# Mutating a nanobody against CheW

A glutamate in a proline-rich loop marks this site on CheW, a bacterial chemotaxis protein. The starting nanobody rests a tryptophan against it and hydrogen-bonds to its backbone.

Target sequence: MGMKDIIMFEIDEERYGFPIDFVREVVEVPKIMPVPETPDFLLGIINLRGEILAVIDTKMRLGLSKTQVDDMSKLIIVESDEHKAGFLVRKLPSVIHIDEEKIVDENFSLSPKVDAKYIAGVVEEEFLVILRPEKLLSVNVD

Starting nanobody: EVQLVESGGGLVQAGGSLRLSCVASGITISSNVMAWYRQPPGNERDWVATIIIGFTKYADSVKGRFTVSRDNAKNTLYLQMNSLEPEDTATYYCWDANNRIWGQGTLVTVSS

Computed backbone of the complex, before any changes:
Amino acid sequence: MGMKDIIMFEIDEERYGFPIDFVREVVEVPKIMPVPETPDFLLGIINLRGEILAVIDTKMRLGLSKTQVDDMSKLIIVESDEHKAGFLVRKLPSVIHIDEEKIVDENFSLSPKVDAKYIAGVVEEEFLVILRPEKLLSVNVD
Amino acid sequence: EVQLVESGGGLVQAGGSLRLSCVASGITISSNVMAWYRQPPGNERDWVATIIIGFTKYADSVKGRFTVSRDNAKNTLYLQMNSLEPEDTATYYCWDANNRIWGQGTLVTVSS
């Protein structure tokens, strides 16, 4: 019987999360410096304690509408393999503890709005879509 | 010393292919916003392609013909150029947006 820790955030009143193993920290949004001629879901770059990181509009990366950055915005710093970036969310995300047996990775009855390639699993009793951060950081998703 | 050095340019017939390289030294580019620009003779420098982390974006004029990629082990950015046209004739530059540095450029000439 295993437990899985998920950092949970909401988009349009729907619950999404990243496995905490991919998450390094959650920070206030530093000044975002736009970079021209980048994909629409890339808001720009930030300087986080001397490290330059890309900032991804999580909602747009998932194929949904654009997020407005405001004073309630937070960044979830995610790392997978050689890639590290900030994922923009609105409001402080929370950690939720999930029984691994409740995670369904196929034949969901819940019908998520995001592409299945980004979905690691669903916890139907929590209305939670667990995402695959490594796929959200990948070149091959276009 | 930090520098970007492009290579692989040359004379090629229309319809041909070239692969450009941009080798970085003094910095690691694996997570940087990197781009290719080109400057046609007598014209302004134009954006060609960008690579960020694992994402790419292309100018409309090169979509489907050019591919930007990166080899982190060699600290090298690539531009694979296929189906070259005379309009692709330009000096091609590598750009690191994080450090705001340009390479010296490599000349590509596409003959009809």

All structures and binding effects here come from calculation, not experiment. Residues are numbered sequentially along each chain, not by an antibody convention. Each design is made from, and compared with, the best so far, called the parent sequence.

## Design 1: T56V

T56, in the binder's CDR2 loop, only grazes target P39. With valine, predicted binding is essentially unchanged, and the mutation is not kept. V56 makes no lasting contact, so the lost hydroxyl probably contributes little.

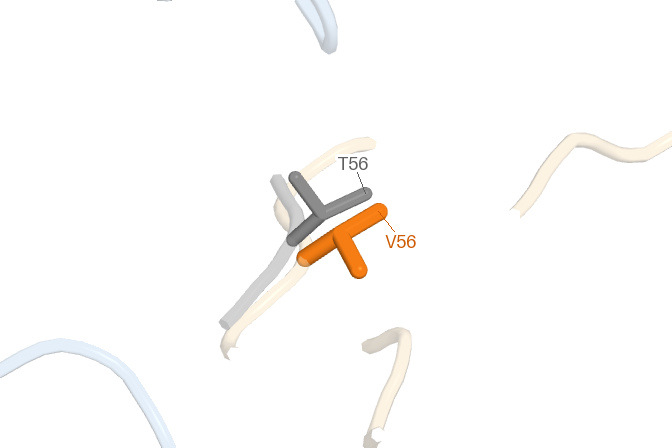
T56V, with the old side chain gray and the new one orange; target residues, blue in close-ups, are too distant to appear here. In every panel, a dashed line is a polar contact in that particular model; a bond that most other predictions lack is treated as absent in the text.

## Design 2: T50V

T50 in CDR2 hydrogen-bonds to the backbone of target E37. Valine makes a poorer predicted binder, with no reliable placement on CheW. It has nearly the shape of threonine but lacks the hydroxyl, which suggests that the hydrogen bond matters.

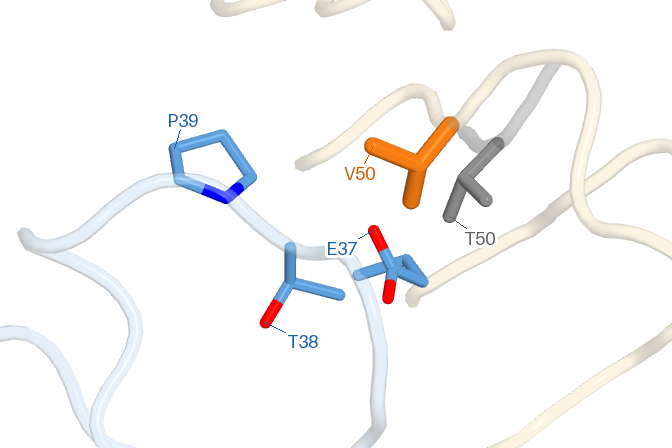
T50V beside target E37, T38 and P39.

## Design 3: S31N

S31 in CDR1 lightly brushes target E82. The modelled interaction gets stronger, and S31N enters the parent sequence. N31 lies against target K84 and hydrogen-bonds to its backbone, while binder G54 gains a backbone hydrogen bond with target L137. The longer amide side chain probably reaches a strand that serine cannot.

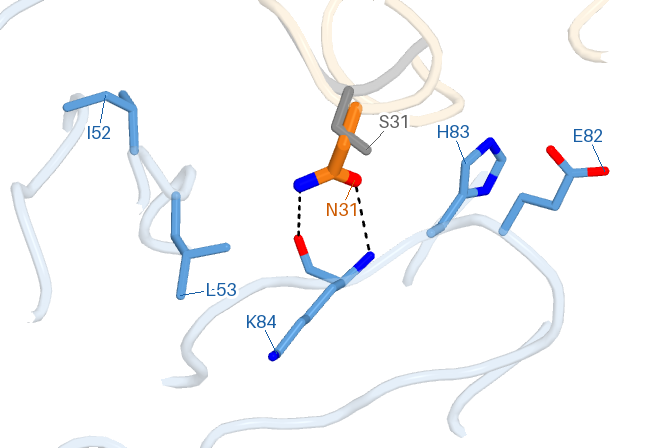
S31N near target E82, H83 and K84.

## Design 4: N98K

N98 in CDR3 rests against target I52. Lysine brings a large predicted loss. No dependable bound structure emerges, but a long, charged side chain may be hard to accommodate beside this hydrophobic residue.

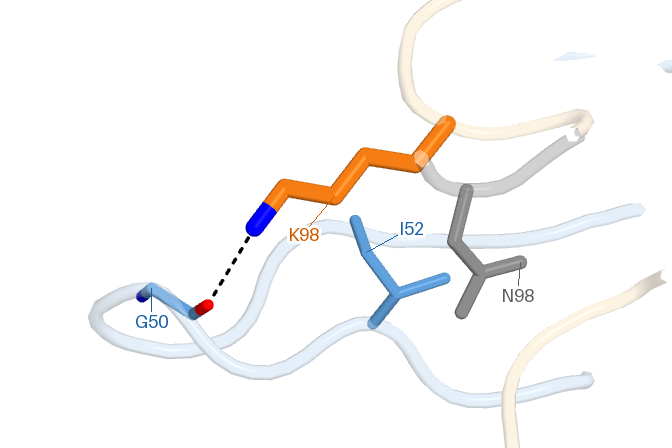
N98K with target G50 and I52.

## Design 5: N31K and G54M

Binder N31 bonds to the backbone of target K84, and G54 in CDR2 pairs its backbone with those of target L137 and V139. The double mutant is a far poorer predicted binder and cannot be placed with confidence. Losing the amide, crowding the paired backbones, or both could be responsible.

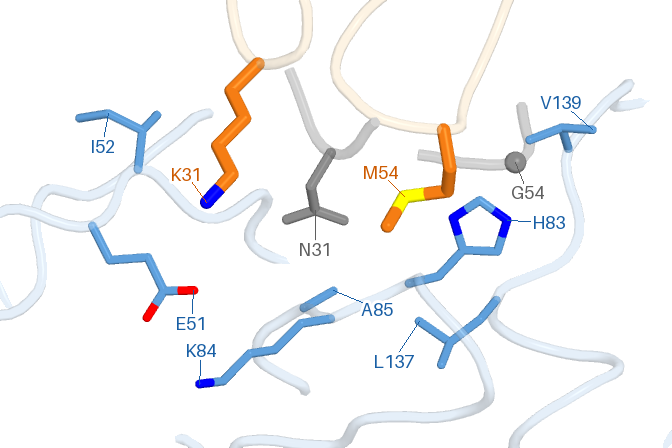
N31K and G54M amid target H83, K84, L137 and V139.

## Design 6: I53V and F55Y

In CDR2, I53 touches target A54 and H83, while F55 nestles among target F41, R61, L137, S138 and V139. Together the mutations make the modelled interaction much weaker, leaving its geometry uncertain. Valine removes a carbon and tyrosine adds a hydroxyl; either might spoil the largely nonpolar packing.

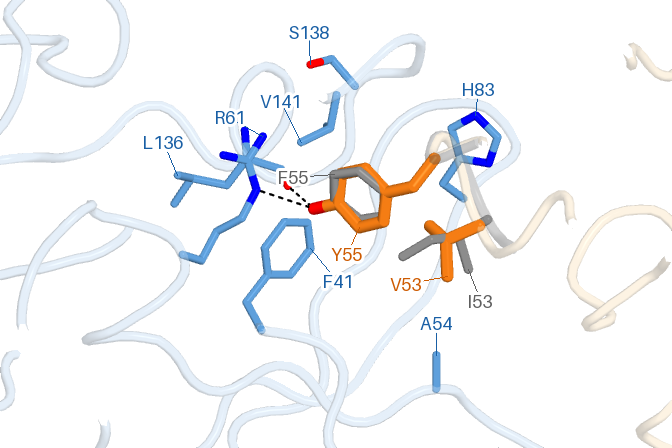
I53V and F55Y with target F41, A54, R61 and H83.

## Design 7: I53L

Binder I53, lying against target A54 and H83, now changes alone. The result is a large predicted gain, and leucine is carried forward. L53 keeps target H83 and trades A54 for A85 and L137. The two side chains are isomers, so the benefit likely comes from shape: branching farther from the backbone seems to suit this patch between strand and helix.

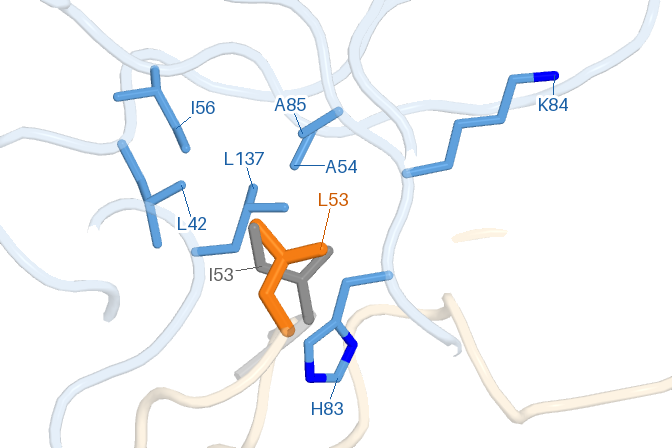
I53L among target A54, H83, A85 and L137.

## Design 8: G54S

Binder G54 makes backbone hydrogen bonds with target L137 and V139. Serine is expected to reduce affinity sharply. S54 touches target S138, but those bonds disappear, as does the contact of binder L53 with target A85. Even a small side chain apparently keeps the backbones apart.

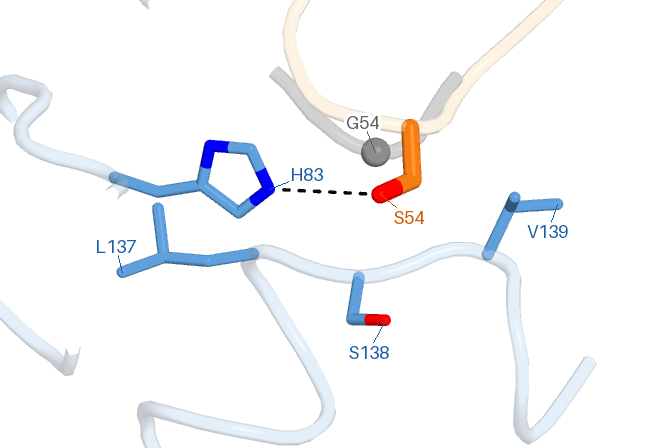
G54S beside target L137, S138 and V139.

## Design 9: T50G

This mutation removes the binder side chain that bonds to the backbone of target E37. The predicted loss is large. G50 has no stable partner, and binder K57 loses its salt bridge to E37, although binder L53 picks up target A54. Threonine may hold the glutamate's loop in position for neighboring contacts.

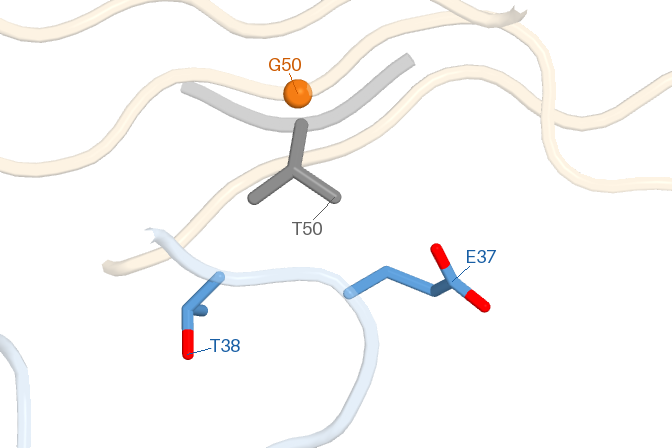
T50G next to target E37 and T38.

## Design 10: L53I and K57N

Binder L53 contacts target H83, A85 and L137; binder K57 forms the salt bridge with target E37 and bonds to the backbone of T38. Changing both gives a much poorer predicted binder. I53 retains only H83, and the shorter, neutral N57 merely skims the target loop. Lost packing and lost charge pairing may both contribute.

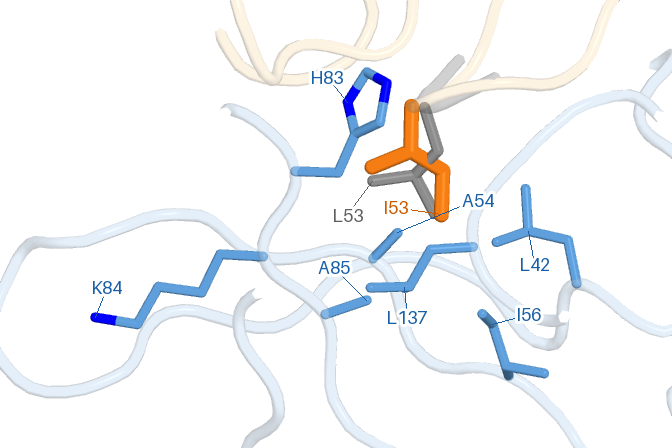
The L53I mutation of this pair, with target H83, A85 and L137.

## Design 11: R100G

R100 in CDR3 has no persistent contact with CheW. The modelled interaction holds about level, and the parent sequence stays as it is. Glycine finds no partner either, consistent with a position outside the interface.

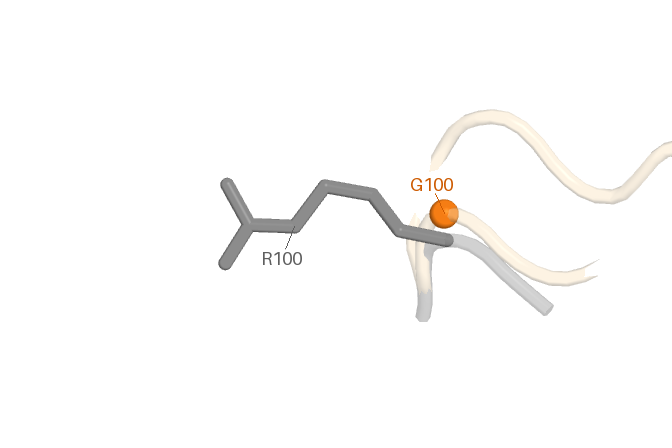
R100G, with no target residue near enough to show.

## Design 12: I52V and R100G

Binder I52 in CDR2 sits against target L42 and A54, whereas binder R100 has no regular partner. The pair is expected to enhance affinity, and both mutations join the parent sequence. V52 keeps only L42, and G100 remains unengaged. In CDR3, W95 now meets target V35 and P36, and A97 meets V35.

Because R100G alone changes little, I52V is the likelier cause, though the two may cooperate. A smaller side chain could let CDR3 settle closer to the target loop.

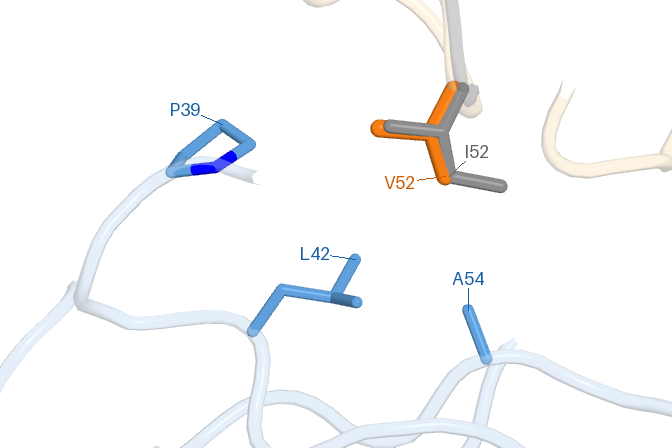
The I52V mutation of this pair, with target P39, L42 and A54.

## Design 13: G54L

The backbone of binder G54 now bonds to target H83 as well as L137 and V139. With leucine, the modelled interaction gets far weaker. L54 leans on target H83 and S138 without those bonds. Binder V52 gains target P39, but binder L53 loses target I56 and A85, and binder W95 loses target P36. The added bulk seems to shift the wider interface.

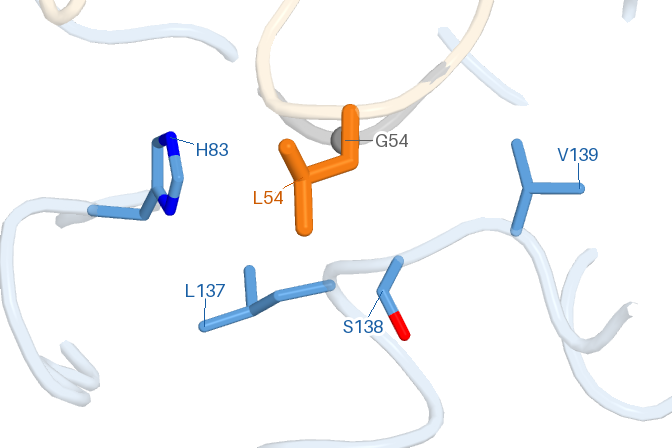
G54L with target H83, L137, S138 and V139.

## Design 14: N31Y and G54Y

Tyrosines replace binder N31, which engages target K84, and binder G54, which bonds to target H83, L137 and V139. Predicted affinity falls steeply, and no credible complex results. Crowding at position 54 would fit the serine and leucine results, although N31Y may add its own penalty.

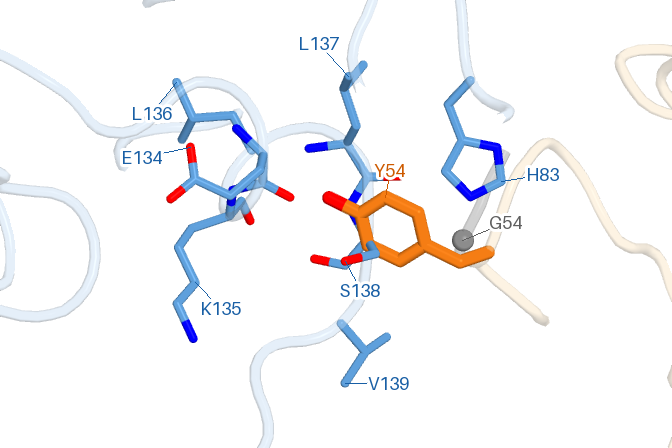
G54Y laid onto the parent sequence's pose, near target H83, L137, S138 and V139.

## Design 15: V33S and L53M

V33 in CDR1 makes glancing contact with target V35, T38 and I45, while binder L53 fits against target I56, H83, A85 and L137. This design is a far poorer predicted binder, with no trustworthy bound arrangement. Serine adds polarity near nonpolar residues and methionine gives up leucine's branched shape, but their effects cannot be separated.

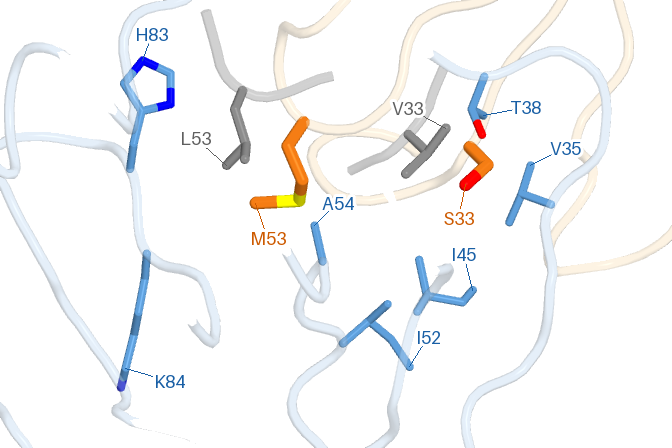
V33S and L53M near target V35, T38, I45 and H83.

## The final design: S31N, I52V, I53L and R100G

Design 12 is the best overall, and a far better predicted binder than the starting nanobody. Its interface is modelled with confidence.

Final sequence: EVQLVESGGGLVQAGGSLRLSCVASGITISNNVMAWYRQPPGNERDWVATIVLGFTKYADSVKGRFTVSRDNAKNTLYLQMNSLEPEDTATYYCWDANNGIWGQGTLVTVSS

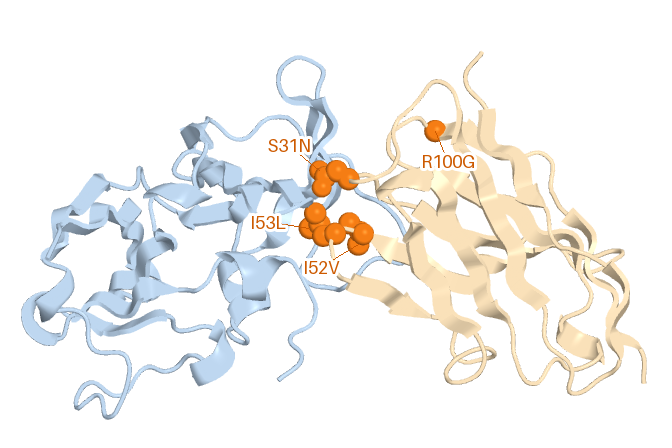
The final complex, with CheW pale blue, the nanobody pale orange and the mutated side chains as orange spheres.

The predictions favor an interface built around CDR2. Binder position 53 does best with leucine, which fits against target I56, H83, A85 and L137. Position 54 needs glycine, whose backbone pairs with target L137 and V139. On either side, the preferred design has a compact valine at 52 and a phenylalanine at 55, though neither position is varied alone.

Around this core, the models favor polar groups that reach the target's backbone: asparagine at 31 for K84, threonine at 50 for E37, and probably lysine at 57, which bonds to T38 and complements the charge of E37. Binder N98 bonds to the backbone of target I52, while binder W47, W95 and A97 cover the proline-rich loop.

The changes to avoid, by these predictions, are adding a side chain at binder position 54, removing the hydroxyl at 50 and placing lysine at 98. Positions 56 and 100, which make little or no contact, tolerate the substitutions tried.